The target was a FabZ family 3-hydroxyacyl-ACP dehydratase from Burkholderiales, an enzyme of bacterial fatty acid synthesis. Its site combined hydrophobic loop and helix surfaces with an accessible strand and some acidic side chains.

Target sequence: MNFDAAHILHVMPQRYPMLLIDRFEALPDPERGLAFKNITLNEPCYQHVQGTPVADEMLAYPLALLLESFGQGVGLLLSQQGFLAQTQEQWAVVFGEFIGVEVKGGAYPGDRLRHEIKLDLVSATMAVASGETRVGERSIVSYRSVKVFRVPHATLVRELSDA

The starting binder was a 125-residue nanobody: QVQLVESGGGSVQAGGSLRLSCAASGKIDLTIAMGWFRQAPGKEREGVAALFLHFGKTYYADSVKGRFTVSLDNAKNTVYLQMNSLKPEDTALYYCAAALGSTGGSLSEEFYRYWGQGTQVTVSA

Folding the sequences together gives this model.
Amino acid sequence: MNFDAAHILHVMPQRYPMLLIDRFEALPDPERGLAFKNITLNEPCYQHVQGTPVADEMLAYPLALLLESFGQGVGLLLSQQGFLAQTQEQWAVVFGEFIGVEVKGGAYPGDRLRHEIKLDLVSATMAVASGETRVGERSIVSYRSVKVFRVPHATLVRELSDA
Amino acid sequence: QVQLVESGGGSVQAGGSLRLSCAASGKIDLTIAMGWFRQAPGKEREGVAALFLHFGKTYYADSVKGRFTVSLDNAKNTVYLQMNSLKPEDTALYYCAAALGSTGGSLSEEFYRYWGQGTQVTVSA
């Protein structure tokens, strides 16, 4: 099932400036999915970039945000698996760890992140994913193991209220 | 691995000010947020303030809003907590913490994976 922006807003608890997926595409293999993030000059992480000339490295999309974007893609794929659907409560995923993250390049304003995600293990309370992030034909980051846990709606509501 | 070292704790009279520092090192490229937590004797640890890196977005517990300010020095990979108008109820062991990702809120400790050893703040009447 492909997710447009309205469906992503329905499923994901994150909002501006932390909602980092624009589109999700299902694949024939239910354990795989594609998630996308367009990087623009209007991203909040660029709010302090000023003047001319601007060094290219100042415009690289931060690795932590790239990893968060990948993980939000994992969350969307898990939502299709019923990982979050067995109750009336909303669930969110929390990152446990990233293992074997290999950085091969960067992404910049004008680029579209393509997260290629595979679920390697799904249990009642946790999941392990692997994959890579591409820009066009370039593989920029690969992920050997990304471990996530689900948290219940009560925990999520408390966090949003405190924000 | 991310390593966090707090400093700046101490004793102060009510109404005084302190600034806590948290120096981060290691694989800090993987962190998305930094937070301050505190634990008074016999109580559960609670979130105090948090900052999402790269955005300047901040969150505060209601009990400290308007008195505490969290900030970041990118050049030094250091997060600060400026504590003004201190009260005896602010007495606690203060911890710095770092998060790998986000799930809505930022003051829930299950969101944070790396923790410092803590620095003591004591506010006398």
């Amino acid at each position: 099932m492909n997710f447009d922006a309205a469906h992503i807003l329905h499923v994901m608890p994150q909002r501006y400036p932390m909602l980092l997926i624009d589109r999700f595409e299902a694949l024939p293999d239910p354990e795989r999915g594609l998630a996308f993030k367009n990087i623009t000059l209007n991203e909040p992480c660029y709010q302090h970039v000023q003047g001319t000339p601007v060094a290219d490295e100042m415009l690289a999309y931060p690795l932590a945000l790239l990893l968060e974007s990948f993980g939000q893609g994992v969350g969307l794929l898990l939502s299709q698996q019923g990982f979050l659907a067995q109750t009336q409560e909303q669930w969110a995923v929390v990152f446990g760890e990233f293992i074997g993250v290999e950085v091969k390049g960067g992404a910049y304003p004008g680029d579209r992140l393509r997260h290629e995600i595979k679920l390697d293990l799904v249990s009642a309370t946790m999941a392990v994913a692997s994959g890579e992030t591409r820009v066009g034909e370039r593989s920029i980051v690969s992920y050997r193991s990304v471990k996530v846990f689900r948290v219940p709606h009560a925990t999520l509501v408390r966090e949003l209220s405190d924000a | 691995q991310v390593q966090l070292v707090e400093s700046g704790g101490g004793s102060v009279q009510a109404g005084g000010s302190l600034r806590l520092s948290c120096a981060a090192s290691g694989k800090i490229d993987l962190t998305i947020a930094m937070g301050w937590f505190r634990q008074a004797p016999g109580k559960e640890r609670e979130g105090v303030a948090a900052l999402f890196l790269h955005f300047g977005k901040t969150y505060y517990a209601d009990s400290v809003k308007g008195r505490f300010t969290v900030s970041l020095d990118n050049a030094k990979n250091t997060v600060y907590l400026q504590m003004n108008s201190l009260k005896p109820e602010d007495t606690a062991l203060y911890y710095c913490a770092a998060a790998l990702g986000s799930t809505g809120g930022s003051l829930s400790e299950e969101f944070y994976r790396y923790w410092g050893q803590g620095t003591q703040v004591t506010v006398s009447a």

Every binding verdict is a prediction drawn from a modeled interface; neither structures nor outcomes were measured. Numbering is sequential along each chain. Each step made mutations in the template, the best binder so far.

## Step 1: T31D/L100I

When it came to T31D/L100I, predicted binding got much worse, and the template stayed. Binder T31 had grazed target A64, while L100 in CDR3 had rested on target F98. The variant could not be placed reliably, so contacts could not explain the loss.

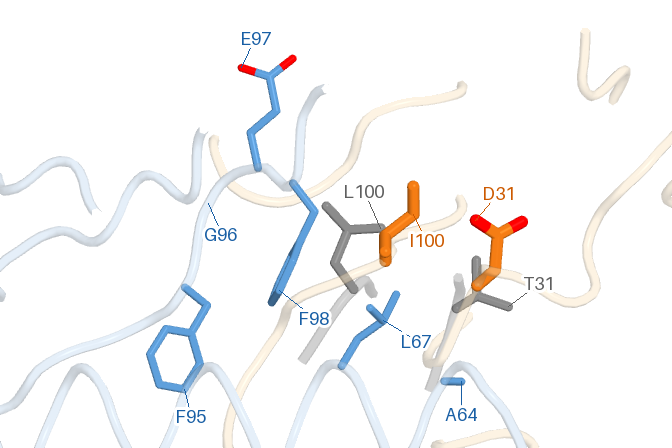
L100I and T31D near target A64, L67 and F98, with old side chains gray, new ones orange and target residues blue. Here and below, any dashes link polar atoms that lie close in one sampled model; only those that persist from model to model count as bonds in the text.

## Step 2: D29F/F55K/T103I

D29F/F55K/T103I was predicted to strongly disfavor complex formation and was dropped. Binder D29 and T103 had hydrogen-bonded to the target backbone at A64 and V93, respectively, and binder F55 had nestled among target P17, M18, P44 and L65. Lysine plausibly suited that nonpolar patch poorly, and isoleucine lacked threonine's hydroxyl, but no trustworthy pose emerged to support either idea.

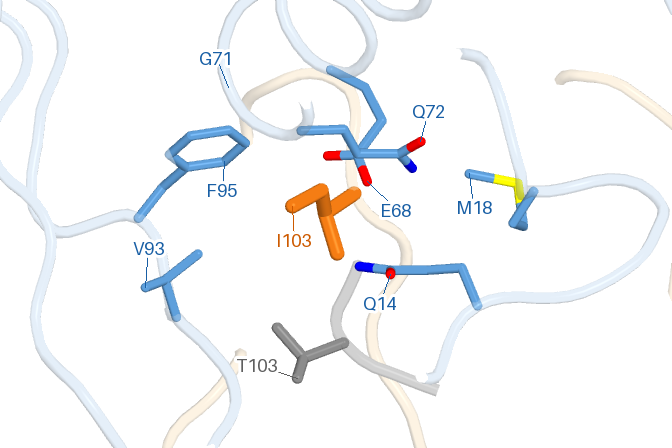
T103I, laid onto the template's pose, near target Q14, E68 and V93.

## Step 3: H54V/Y59M

For H54V/Y59M, the computed verdict was unfavorable, and neither mutation was kept. In CDR2, V54 retained histidine's contacts with target P62 and L65 and added C45, while M59 reached target D162 as well as A163. However, binder F55 lost its backbone hydrogen bond to target Q47, which may have outweighed the added packing.

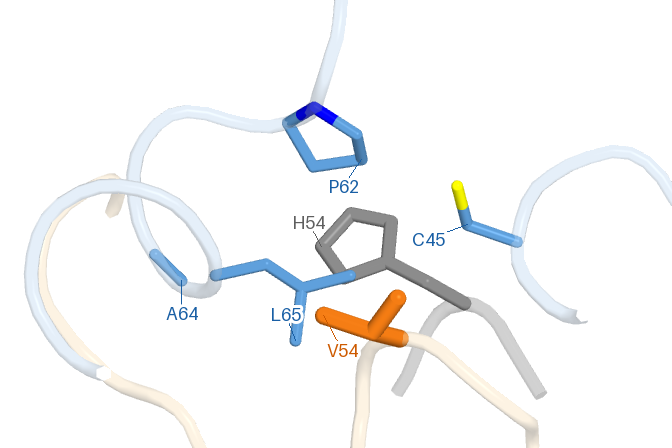
H54V beside target C45, P62, A64 and L65.

## Step 4: L100S/G104I/G105S

Modeled binding with L100S/G104I/G105S worsened, leaving the template unchanged. Where the glycines had made little contact, binder I104 lay against target Q14, L156 and L160, and binder S105 against target E159, which also gained hydrogen bonds. Yet the small, polar S100 only skimmed target G96 and F98, suggesting that these gains could not replace leucine's hydrophobic contact.

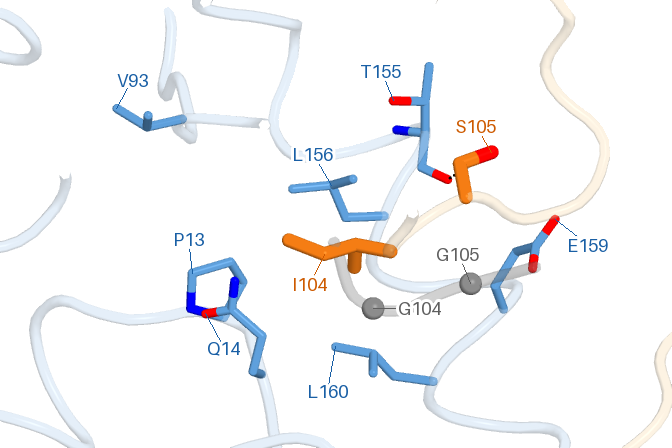
G104I and G105S near target Q14, L156, E159 and L160.

## Step 5: G101I/T103M

The G101I/T103M variant, built from the template, was predicted to be much the weaker binder and was discarded. Binder I101 pressed on target F95 and F98, where glycine had offered little. But M103 gave up threonine's hydrogen bond to the target V93 backbone, and binder S102 lost its backbone bond to target E68. Added bulk may have disturbed this polar stretch of CDR3.

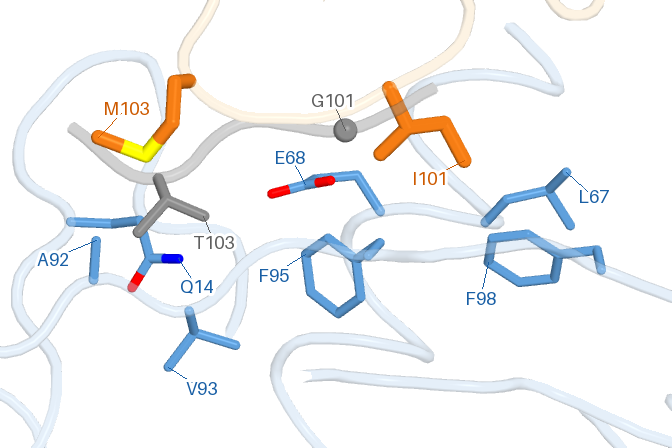
T103M and G101I near target E68, V93, F95 and F98.

## Step 6: K57Y/L100G/L107M

When it came to K57Y/L100G/L107M, expected binding got worse, so the template stood. Binder Y57 lost lysine's packing against target P17, G100 scarcely reached target F98, and position 107 had no lasting contact before or after. The bond from binder F55 to target Q47 also vanished. Any of these losses could have contributed.

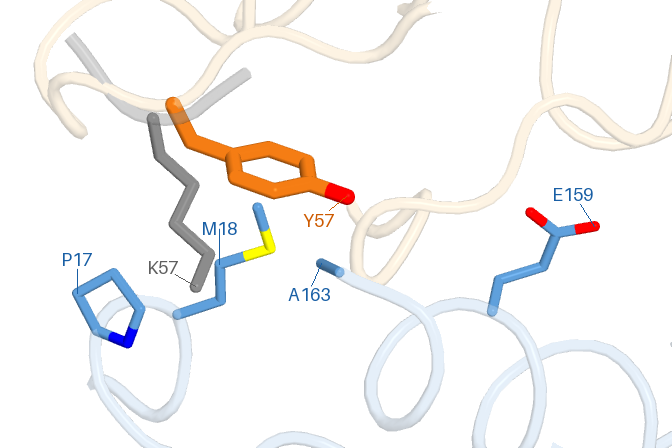
K57Y near target P17, M18, E159 and A163.

## Step 7: D29P/F55Y/L100Y

In the model, D29P/F55Y/L100Y heavily disfavored complex formation, and it was set aside. Binder P29, lacking an amide hydrogen, no longer made the backbone bond with target A64. Binder Y55 kept most of phenylalanine's partners but traded target L65 for C45. Binder Y100 only brushed target G96, E97 and F98, so greater size apparently did not substitute for leucine's fit.

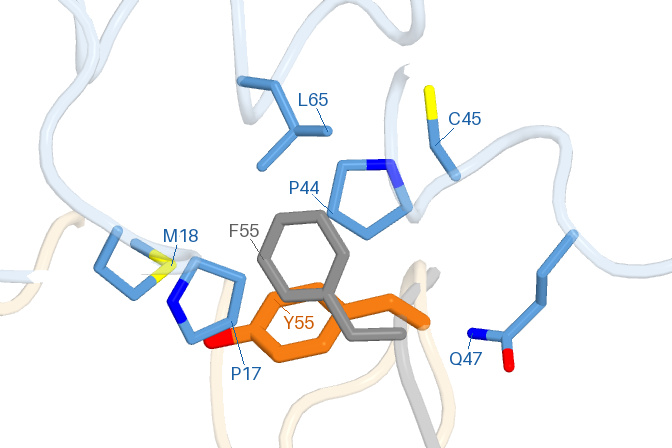
F55Y among target P17, M18, P44, C45, Q47 and L65.

## Step 8: K57L/G105Y

For K57L/G105Y, the predicted verdict was favorable, and the variant became the template. Binder L57 preserved the contact with target P17, offering its nonpolar ring an uncharged partner. Binder Y105 leaned on target E159, which glycine had hardly reached, and binder S108 gained a backbone hydrogen bond to the same glutamate. Either mutation, or both, could have supplied the benefit.

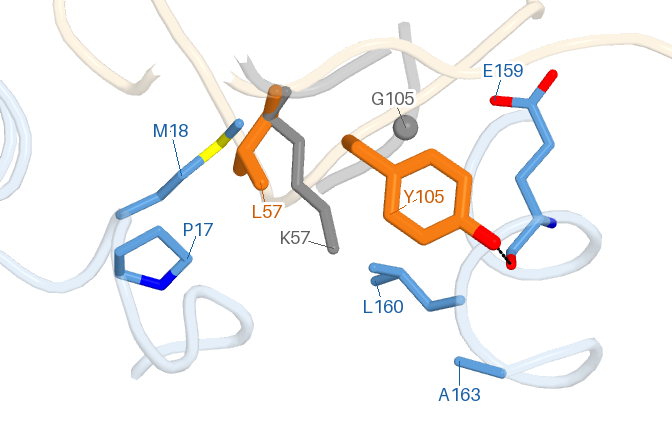
G105Y and K57L near target P17, M18, E159 and L160.

## Step 9: F52G/Y105L/S106T

Computed binding with F52G/Y105L/S106T worsened, and none of these was carried forward. Removing the binder's F52 ring ended its contact with target M18. Meanwhile, L105 made only glancing contact with target E159, which lost its backbone hydrogen bonds from binder positions 106 and 108. The cost may have been shared between CDR2 and CDR3.

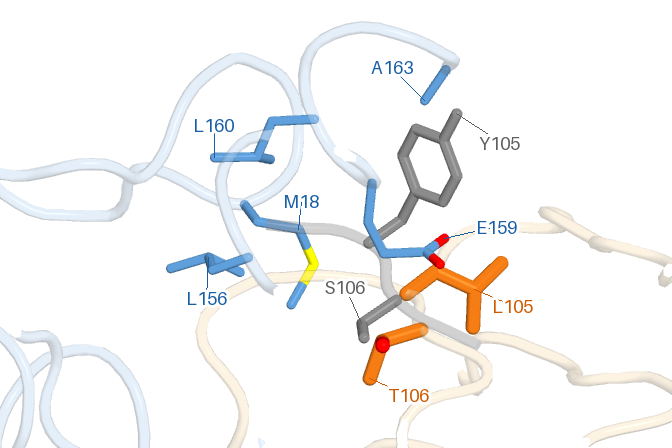
Y105L and S106T near target L156, E159 and L160.

## Step 10: I32T/Y105F

Built from the template, I32T/Y105F was a far weaker binder in the prediction and was not retained. Binder I32 had sat against target L65 and E68, whereas the smaller, more polar threonine merely grazed A64. Binder F105, without tyrosine's hydroxyl, moved from target E159 to P17, M18 and L160. Binder F52 lost its hold on M18, perhaps through competition between the rings, and binder S102 lost a backbone bond to target Q14.

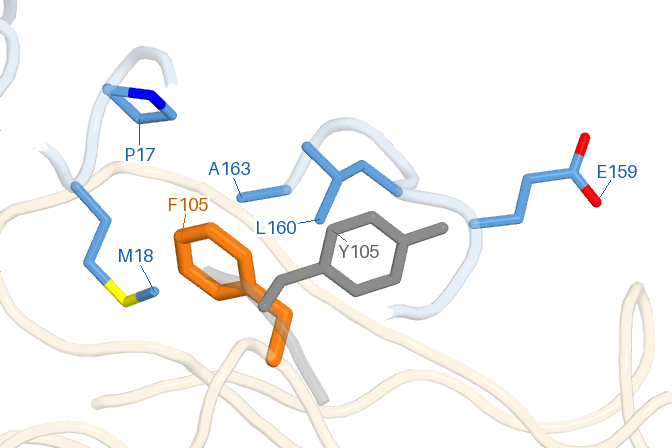
Y105F near target P17, M18, E159 and L160.

## Step 11: L30I/H54Y/G104E

When it came to L30I/H54Y/G104E, predicted binding got better, and all three mutations entered the template. Binder Y54 kept histidine's backbone bond with target C45 and extended its packing from target P62 and L65 to include C45 and A64. Binder I30 held target L67 but released L63, and E104, like the glycine before it, made only faint contacts.

Elsewhere, binder E110 settled against target L156, while backbone bonds from binder S102 and S108 to target Q14 and E159 disappeared. The larger ring's broader coverage was a plausible source of the gain, though no variant isolated it.

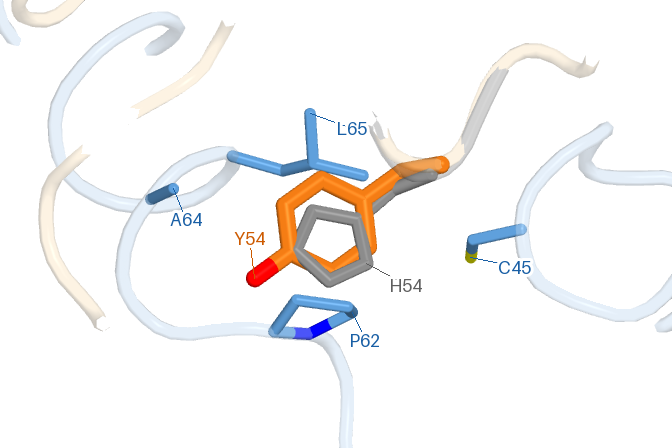
H54Y beside target C45, P62, A64 and L65.

## Step 12: G56A/L57R/Y105I

G56A/L57R/Y105I was expected to disfavor complex formation and was dropped. Local contacts changed little: binder A56 still skimmed target Q47, and R57 still met target P17. Binder Y105 had no persistent contact in this template, nor did its replacement. The pose shifted, however, breaking binder Y54's backbone bond with target C45 and parting binder E110 from target L156, which may explain the decline.

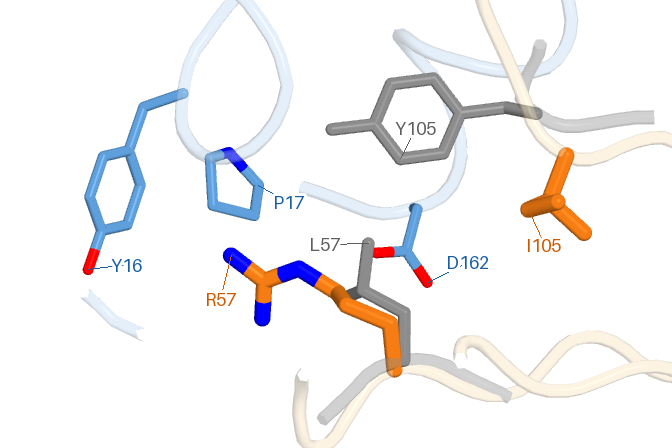
Y105I and L57R, with the old binder laid onto the new pose, near target Y16, P17 and D162.

## Step 13: T31I/E109T

For T31I/E109T, the modeled verdict was neutral, and the template stayed. Binder position 31 only brushed target A64 with either side chain, and position 109 never engaged the target consistently. Both seemed too peripheral for these mutations to matter.

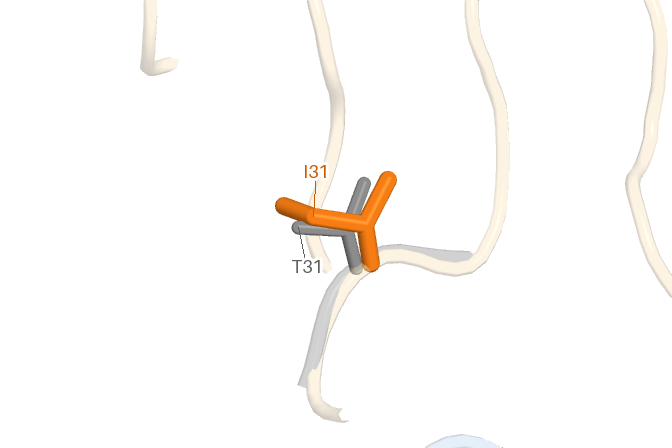
T31I, with no target residue close enough to draw.

## Step 14: T103I/L107D/F111D

Predicted binding with T103I/L107D/F111D worsened sharply, and the variant was discarded. Binder L107 had covered target L160, and binder F111 had covered target V94 and L156. The aspartates surrendered that packing, probably because short, charged side chains matched the greasy surface poorly. Position 103 stayed in light contact with target M18, but the pose moved, pulling binder L100 and R113 off target F98 and G96.

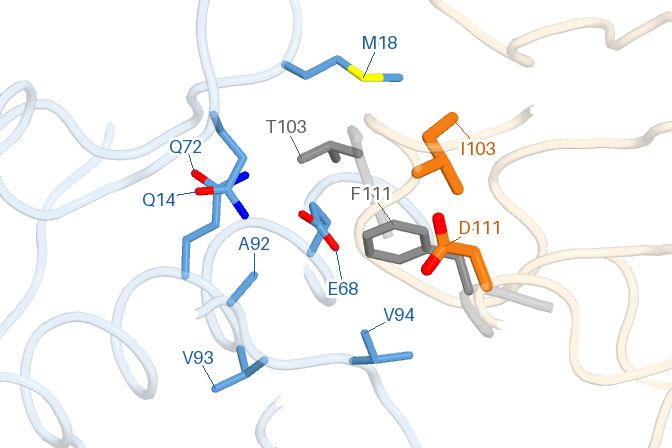
F111D and T103I near target M18, A92, V93 and V94.

## Step 15: Y59R/G101Y

Made from the template, Y59R/G101Y was computed to be the weaker binder and was not kept. Binder R59 lost tyrosine's slight contact with target A163. Binder Y101 gained packing against target V94 and F95, but binder L100 and F55 lost target F98 and P44, respectively. As in step 5, bulk at position 101 seemed to come at a neighbor's expense.

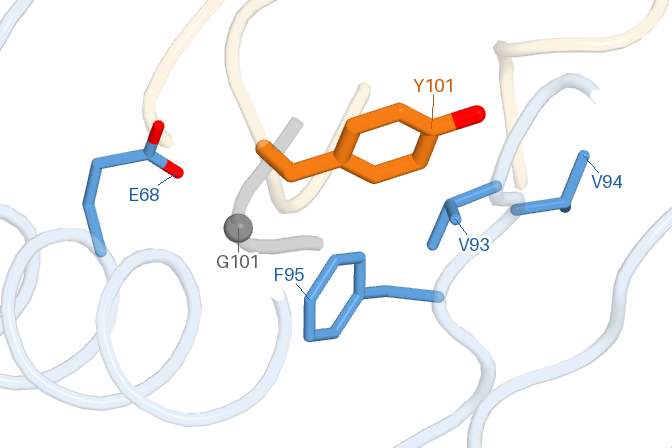
G101Y near target E68, V93, V94 and F95.

## Step 16: I30P/L57T/T103P

With I30P/L57T/T103P, modeled binding got far worse, and the template remained. Binder P30 still met target L67, and P103 exchanged a faint contact with target M18 for packing against Q14. The shorter T57 largely let go of target P17. These contacts hardly explained so large a drop, though the prolines may have strained their loops.

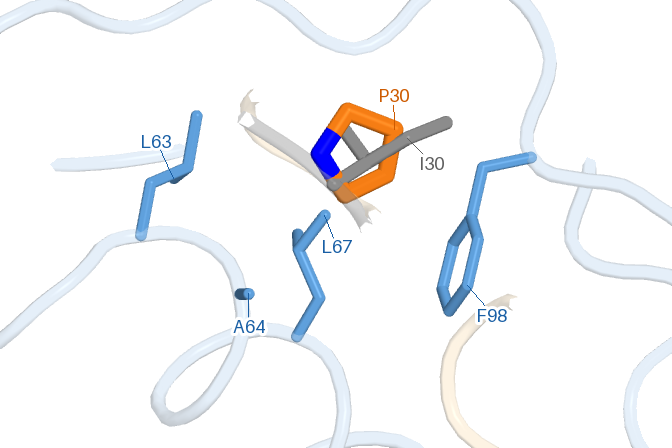
I30P near target L63, A64, L67 and F98.

## Step 17: A33G/E109T

A33G/E109T was predicted to leave complex formation essentially unaffected and was not adopted. Neither binder position had a stable target partner before or after. Binder F55 lost its contact with target P44, apparently at little cost.

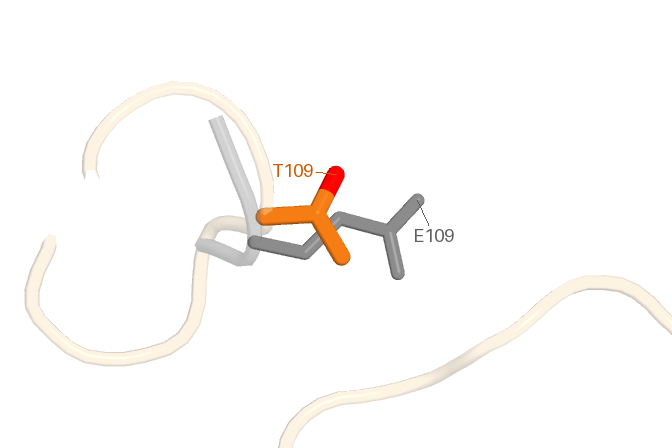
E109T, with no target residue near enough to show.

## The final design

The best design came from step 11, carried L30I/H54Y/K57L/G104E/G105Y, and was predicted to bind far better than the start, with a confidently modeled interface.

Final sequence: QVQLVESGGGSVQAGGSLRLSCAASGKIDITIAMGWFRQAPGKEREGVAALFLYFGLTYYADSVKGRFTVSLDNAKNTVYLQMNSLKPEDTALYYCAAALGSTEYSLSEEFYRYWGQGTQVTVSA

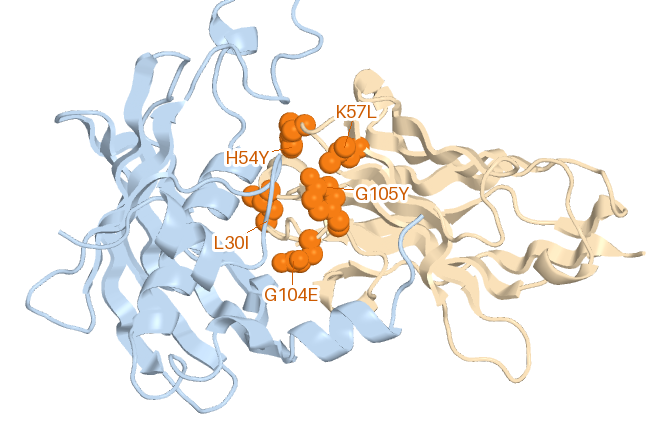
The whole final complex, with the target pale blue, the binder pale orange and side chains that differ from the start as orange spheres.

The predictions favored an aromatic and aliphatic CDR2: F52 on target M18, Y54 across target C45, P62, A64 and L65, F55 among target P17, M18, P44 and L65, and L57 on target P17. In CDR1, they favored aliphatic I30 against target L67 and I32 against target L65 and E68. CDR3 supplied hydrophobic L100, L107 and F111 for target F98, L160 and the V94 and L156 patch, respectively. Hydrogen bonds involving backbone atoms tied binder D29, Y54, F55, S102 and R113 to target A64, C45, Q47, E68 and G96, in that order.

The predictions also favored keeping binder G101, T103 and Y105, although their final contacts did not show why. They disfavored replacing L100, shrinking I32 or F52, putting charges at binder positions 55, 107 or 111, and introducing prolines into the contact loops. Because mutations always came in groups, these preferences remained inferences. Overall, added packing tended to pay in the models only when the existing hydrophobic anchors and the CDR2 backbone bonds survived.